# Mutating a minibinder against a DUF3052 family protein

The target is a DUF3052 family protein from Nonomuraea.

Target sequence: MVAVSDEAVEDGIADVLGVEPWMVVQTRNWSRPGDADFLGGVRAALERRCGGELLDESADEIVDVVLLCWRAEDGDADDLVDALMDAMGNLADFGRIWLITPDTGHDGQIDPDELAESVPTAGLVSILDVSLGDGRQAIKLMFPPWRQTRPLRVSAIRDELRRRGVGPSESGGSRSP

Starting minibinder: MSEQQRLINKILERLDFLEGSEDSEKINRLLQRAFHIIKKGIAVELAEEALKTIEKAVEIKKAQ

This is the structural model for those sequences.
Amino acid sequence: MVAVSDEAVEDGIADVLGVEPWMVVQTRNWSRPGDADFLGGVRAALERRCGGELLDESADEIVDVVLLCWRAEDGDADDLVDALMDAMGNLADFGRIWLITPDTGHDGQIDPDELAESVPTAGLVSILDVSLGDGRQAIKLMFPPWRQTRPLRVSAIRDELRRRGVGPSESGGSRSP
Amino acid sequence: MSEQQRLINKILERLDFLEGSEDSEKINRLLQRAFHIIKKGIAVELAEEALKTIEKAVEIKKAQ
């Protein structure tokens, strides 16, 4: 057992959330004052891991990870479905949403029946949940396996560049209709 | 040669290196991100962003 600094504890959260340096991470609903100190630590750890600032709700980029905070007072089941669908909008096919929420028995816990209804209604599955400490948990949500697409091929990117008139010339003069 | 075309040529070279590695989950996520950037446009800022993204995938392949 070694003594750990605040940064070491915070970096453990990035490991628990499975965030790798190459991933694009977006935060959603992170403005609640009562969560500011906790979320500040999570942000710092993830920004150290990724080497840059996390995206906020306004970003229109494909993301690998969305960190969505939700408490019971943020809305009913329909509101949670809406928030999940918003979070899914730019989520990569193999990406995940971590729903950060009060742990079981803590104030603001989402009604378990509401959660069980909202997640599949949004088109997601619950994979697992982890404790983040400080009375909070994170629930991993992903697209169901049968909805994940095939890997993007390098040729698709070449084709897009060709359509824009900047790709390499094809040998043999081939073209598609 | 324009700066835009120079960046696109680098992107194409990196894509050649990455061909055959698309089944790697980490690499494929980065390719999907680069594709999204390119679909927004290929002006210099976007081409630079796409190239940085693809170079991350190159580093992952080299580490494998």

All structures and binding outcomes described here are computed predictions, not experimental measurements.

## 1. S2T and L12W

With S2T and L12W, predicted binding is essentially unchanged, and the starting design remains the parent. Binder L12, in helix 1, lies against target L161, G167 and P168. Tryptophan keeps these neighbors and reaches target R158 and R162, but the wider coverage brings no net gain here. Position 2 stays clear of the target as either residue.

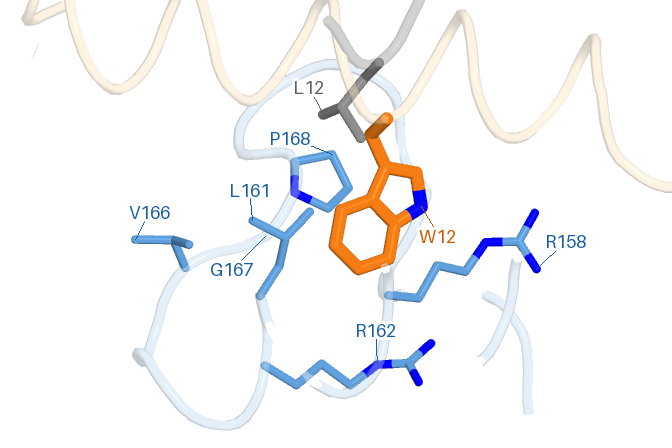
L12W beside target R158, L161, R162 and V166 to P168, with the old side chain gray, the new one orange and target residues blue. Throughout, dashed lines are the polar contacts of just the one model drawn; the text follows the consensus of the predictions, so the two can differ.

## 2. E49D and K56F

This mutant changes helix 3 with E49D and K56F, and its predicted affinity matches the parent's. Shortening binder E49 withdraws a negative charge from the vicinity of target E61, while F56 makes a new contact with target W22. Both look chemically favorable, yet the pair brings no benefit and is dropped.

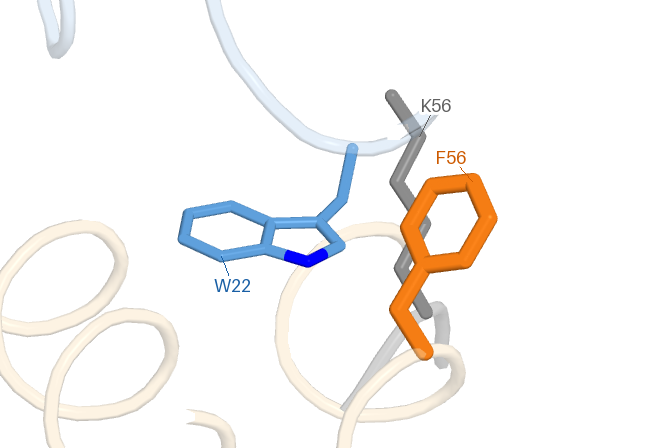
K56F near target W22.

## 3. L15E and I60T

Predicted binding is far weaker with L15E and I60T. In the parent, binder L15 in helix 1 rests on target V154 and I157, and binder I60 in helix 3 touches target W22. The mutant cannot be placed reliably, so its contacts are unknown. Burying a carboxylate against valine and isoleucine is a likely cost, though threonine also removes nonpolar surface.

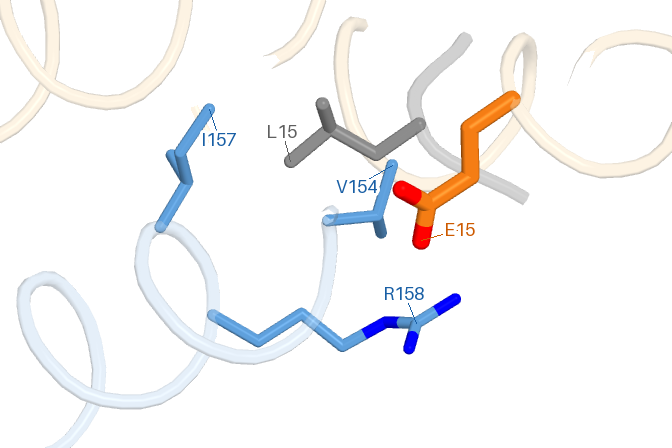
L15E, overlaid on the parent's pose, with target V154, I157 and R158.

## 4. L12M and L31V

Together, L12M and L31V lower the predicted affinity. Binder M12 touches target R158 and L161 but gives up the loop residues G167 and P168. In helix 2, the shorter V31 meets target V154 in place of I157. Both mutations are hydrophobic, so the loss may come from poorer shape matching at either site.

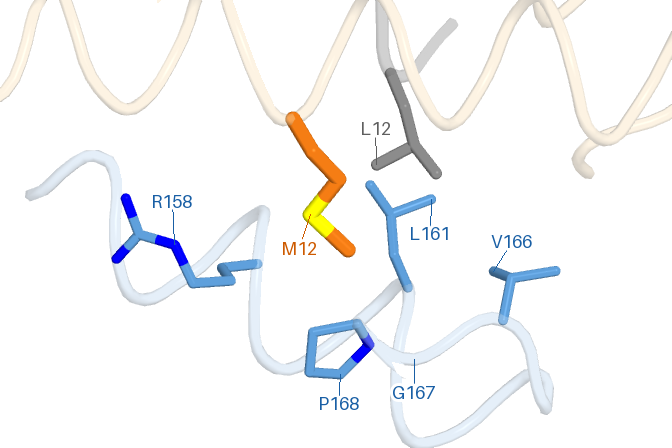
L12M among target R158, L161 and V166 to P168.

## 5. K26I and N28F

The helix 2 mutations K26I and N28F make predicted binding much weaker, with no dependable model of the complex. In the parent, binder K26 lies against target W22, and binder N28 donates or accepts a hydrogen bond at the backbone of target L152. A phenylalanine side chain cannot form that bond, and branched isoleucine may fit the indole less well than flexible lysine.

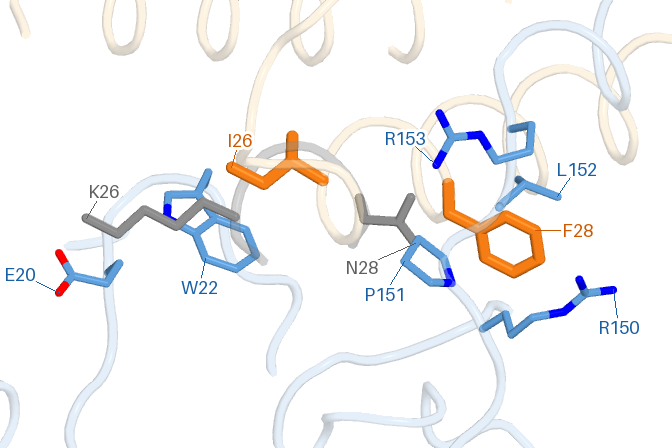
N28F and K26I, superimposed on the parent's pose, near target W22 and R150 to R153.

## 6. Q32F and E49A

Q32F with E49A leaves predicted affinity about where it was. In helix 2, binder Q32 touches target L152, and phenylalanine extends this contact to D93 and F94 as the binder settles into a different position. A49 removes the like charge near target E61. As with E49D, relieving that apparent repulsion comes with no gain, and the parent is kept.

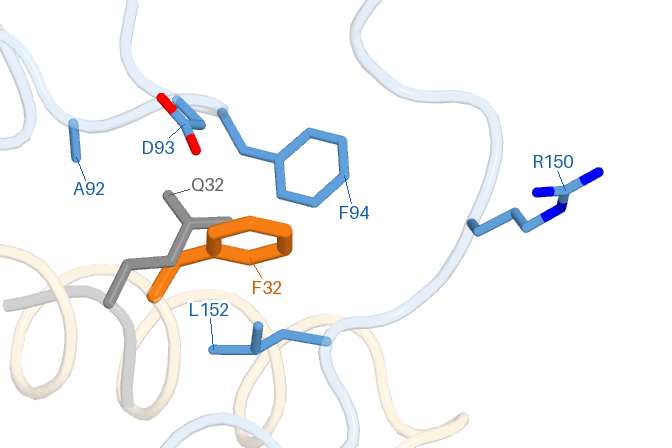
Q32F with target A92, D93, F94 and L152.

## 7. Q5M and I42Q

Combining Q5M and I42Q gives weaker predicted binding and an uncertain placement on the target. Binder Q5, in helix 1, only grazes target V166 in the parent, whereas I42, in the loop after helix 2, sits against R164 and V166. Making that more substantial contact polar is the likelier cause, although the mutations are not tested separately.

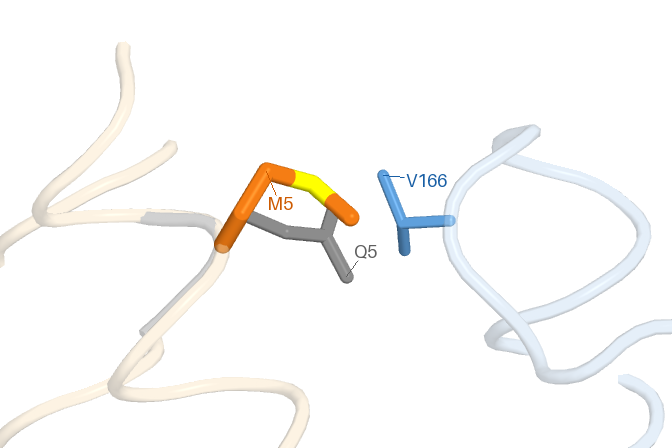
Q5M, mapped onto the parent's pose, beside target V166.

## 8. R29S and F35H

Predicted binding is far stronger with R29S and F35H, both in helix 2, and this mutant becomes the parent. Binder R29 touches target W22 and F94 and hydrogen-bonds to the F94 backbone, but holds its positive charge near target R96. Serine removes that charge and hydrogen-bonds to target D64. Binder E25 now forms a salt bridge with R96 and leans on W22.

Binder H35 keeps phenylalanine's neighbors, target L152, I157 and E160, and its polar ring may suit the nearby glutamate. Trading repulsion for attraction at R96 is a plausible explanation for the gain, but histidine may share the credit.

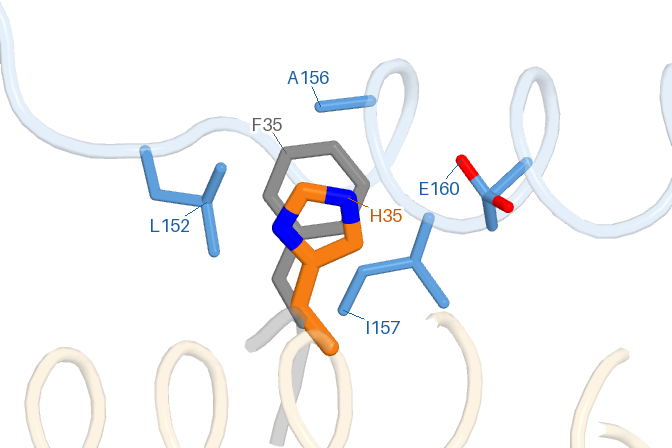
F35H against target L152, A156, I157 and E160.

## 9. L12H and S29R

Introducing L12H while reverting position 29 with S29R sharply lowers predicted affinity. Binder R29 again approaches target R96, the bond to D64 disappears, and binder E25 leaves target W22 and F94. This supports a preference for serine at 29. However, H12 also puts a polar ring against target L161, G167 and P168, so the reversion is not isolated.

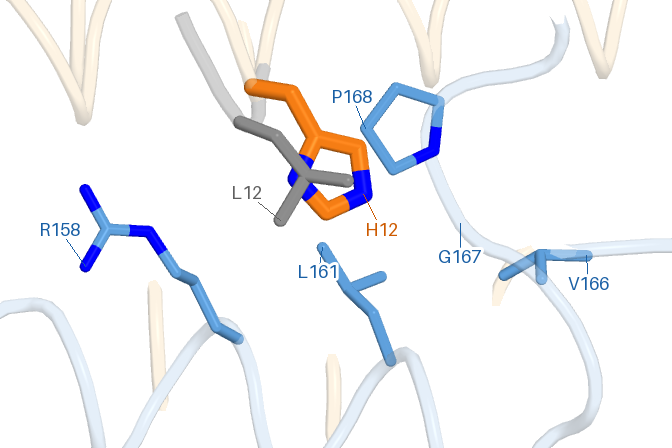
L12H near target R158, L161 and V166 to P168.

## 10. K26L and I38D

For K26L with I38D, predicted binding is much weaker and no convincing complex emerges. Binder I38, late in helix 2, normally nestles against target E160 and L161. Aspartate would bring a negative charge to a glutamate and a leucine, suiting neither. Replacing binder K26 beside target W22 may add to the loss.

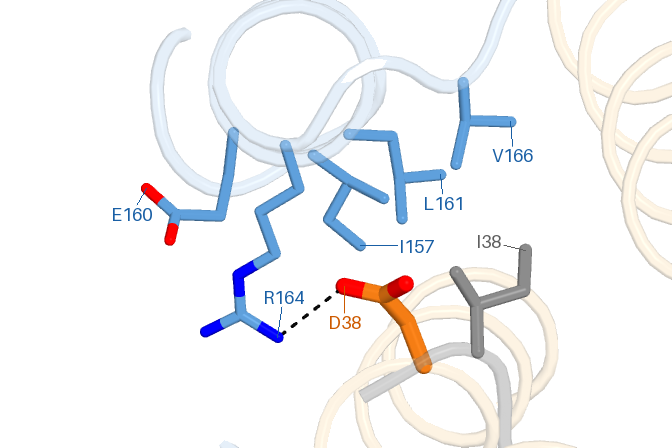
I38D, placed on the parent's pose, with target I157, E160, L161, R164 and V166.

## 11. I11V and K26N

The mutant carrying I11V and K26N has far lower predicted affinity. Position 11 in helix 1 only brushes target L161 as either residue. Binder N26 still touches target W22, but binder E25 loses W22 and its salt bridge to R96, and S29 loses its bond to D64. Lysine may help organize this patch, since mutants with isoleucine, leucine or asparagine here all fare badly, though each carries another mutation.

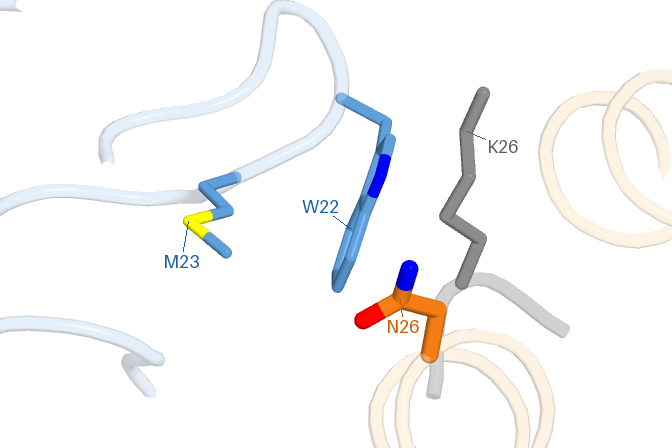
K26N beside target W22 and M23.

## 12. D16T and S24R

D16T and S24R weaken predicted binding greatly. Binder D16, in helix 1, forms a salt bridge with target R158, which threonine reduces to a hydrogen bond. In the following loop, S24 skims target F94, whereas arginine meets P151. The binder moves, and its L15 leaves target V154 and I157. Losing the charge pair and accommodating the arginine could each drive this rearrangement.

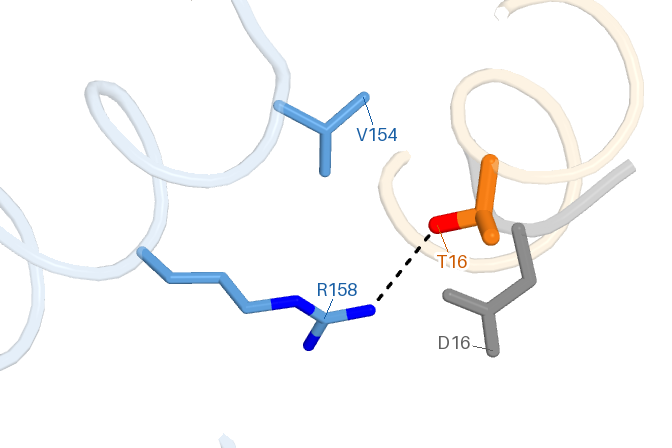
D16T with target V154 and R158, the parent superimposed on the mutant's pose.

## 13. L12F and N28Q

With L12F and N28Q, predicted affinity is again much lower. Binder F12 keeps leucine's contacts and adds target R158. Binder Q28 retains the hydrogen bond to the target L152 backbone and adds contact with P151 and L152. Although binder I8 slips off target L161, the contacts do not readily explain so large a drop.

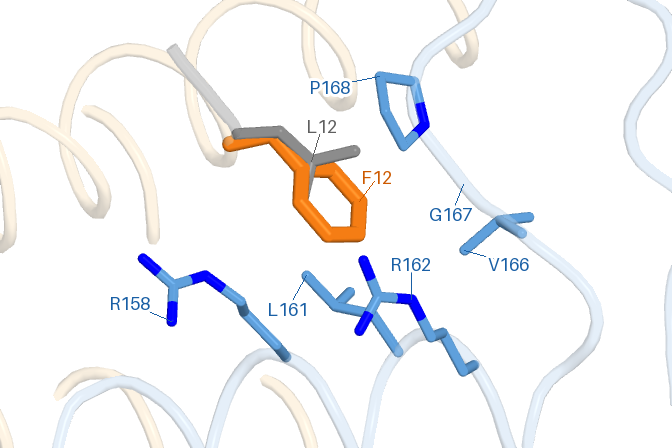
L12F among target R158, L161, R162 and V166 to P168.

## 14. L12W and L30F

Pairing L12W with L30F makes predicted binding stronger, and this mutant is the new parent. Binder W12 again extends to target R158 and R162. In helix 2, the parent's L30 has no persistent target contact, whereas phenylalanine reaches target W22. Binder S29 also gains contact with W22, and R33 hydrogen-bonds to its backbone. Since L12W brought no gain in the first mutant, the aromatic contact from F30 is the likelier contributor.

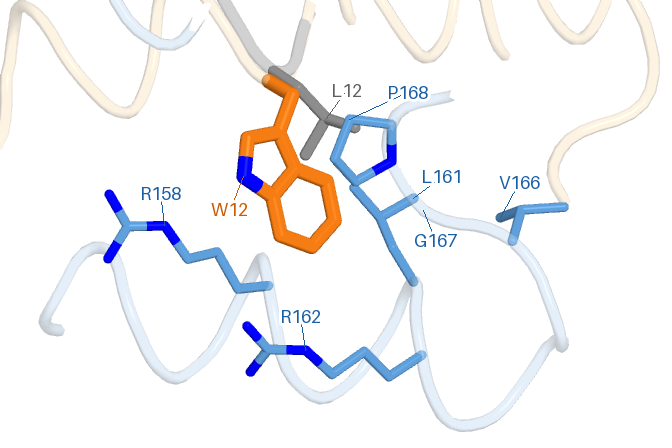
L12W with target R158, L161, R162 and V166 to P168.

## 15. N9Q and W12L

Predicted affinity hardly changes with N9Q and the reversion W12L, so the parent keeps N9 and W12. In helix 1, glutamine gives up N9's faint contact with target G167 to S169, and leucine retains only target L161. Unless N9Q compensates, tryptophan's extra reach is dispensable, which again points toward F30 for the previous gain.

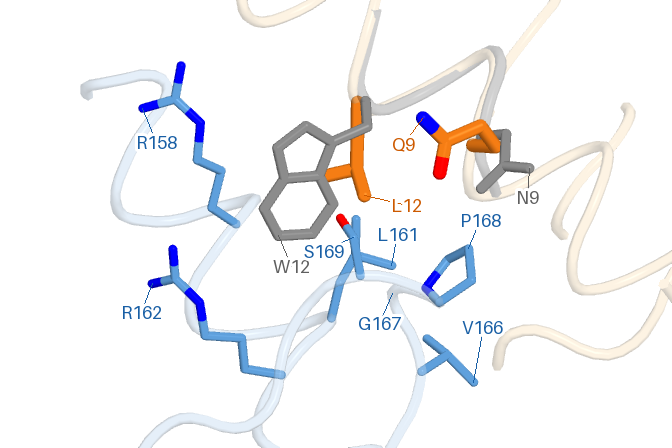
W12L and N9Q near target R158, L161, R162 and V166 to S169.

## 16. E22R and V58F

The mutations E22R and V58F give weaker predicted binding. Binder E22, in the loop after helix 1, forms a salt bridge with target R153 and a hydrogen bond to the V154 backbone. Arginine loses both, and binder D23 also parts from R153. Position 58 in helix 3 stays off the interface, so the charge reversal is the probable cause.

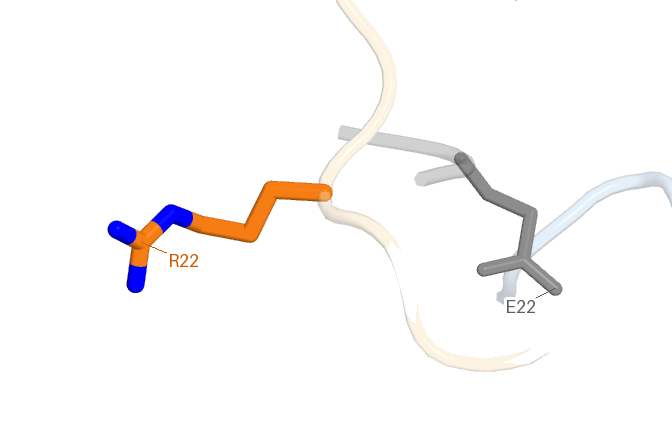
E22R, with the parent overlaid on the mutant's pose and no target residue near enough to draw.

## 17. E13Q and K39Q

E13Q and K39Q have no appreciable effect on predicted binding and are not retained. Binder position 13 in helix 1 makes no lasting target contact. In helix 2, Q39 lies against target E160 as lysine does and preserves the hydrogen bond from its own backbone to target R164. That bond needs no particular side chain, which may explain the tolerance.

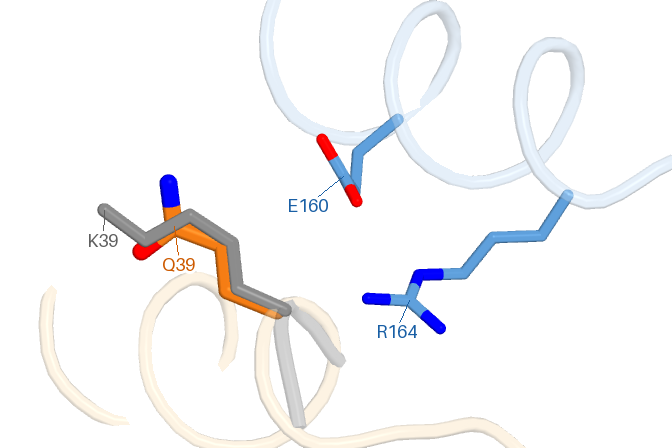
K39Q beside target E160 and R164.

## 18. L15N and D16S

Predicted affinity is far lower with L15N and D16S, and the mutant has no reliable binding position. Asparagine would face the nonpolar target residues V154 and I157, while serine cannot replace the salt bridge from binder D16 to target R158. Either could be costly, in keeping with the earlier mutants at these helix 1 positions.

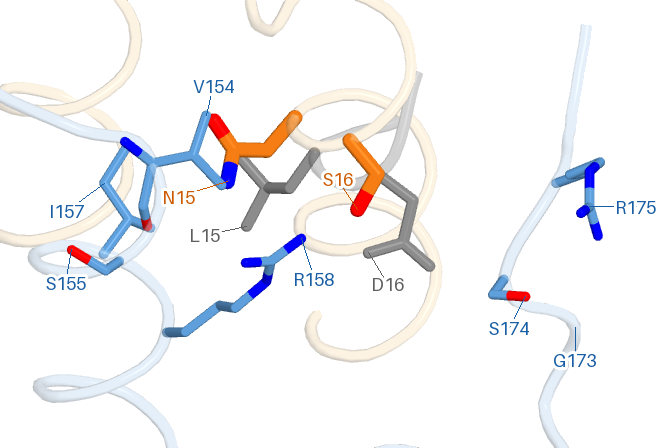
L15N and D16S, overlaid on the parent's pose, near target V154, I157 and R158.

## The best design

The best design is mutant 14, carrying L12W, R29S, L30F and F35H. Its interface is modelled with confidence, and its predicted binding is far stronger than the starting design's.

Final sequence: MSEQQRLINKIWERLDFLEGSEDSEKINSFLQRAHHIIKKGIAVELAEEALKTIEKAVEIKKAQ

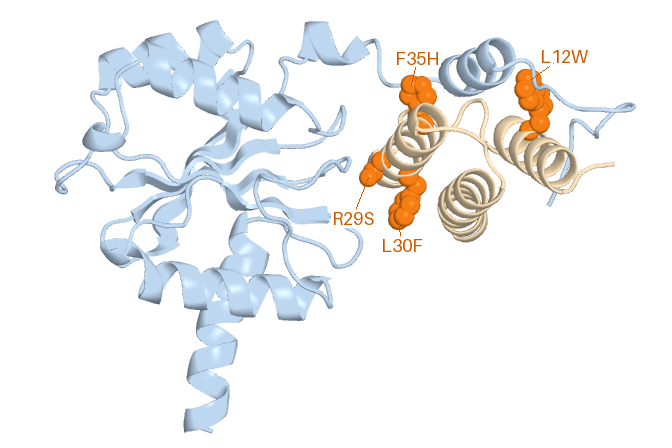
The final complex, with the target pale blue, the binder pale orange and the side chains that differ from the start as orange spheres.

## What this target wants

Because the mutations come in pairs, preferences at single positions are inferences. Along the target helix from V154 to R164 and the loop beyond it, the predictions favor hydrophobic binder residues: leucine at 15 and 31, and isoleucine at 38 and 42. Leucine and tryptophan both serve at 12, and histidine fits at 35. Acidic residues border this core, with binder D16 and E19 pairing with target R158, and binder E22 and D23 with target R153.

Around target W22, D64 and R96, the predictions favor glutamate at binder position 25, lysine at 26, a small polar serine at 29 and an aromatic ring at 30. Asparagine at 28 links to the target L152 backbone. Binder position 39 tolerates losing its charge, and the changes tried at 32, 49 and 56 offer no gain.

The predictions argue against polar or charged side chains at binder positions 15, 38 and 42, against removing the acids at 16 and 22, and against arginine facing target R96 or R153. Larger side chains that merely touch more of the target do not reliably raise predicted affinity.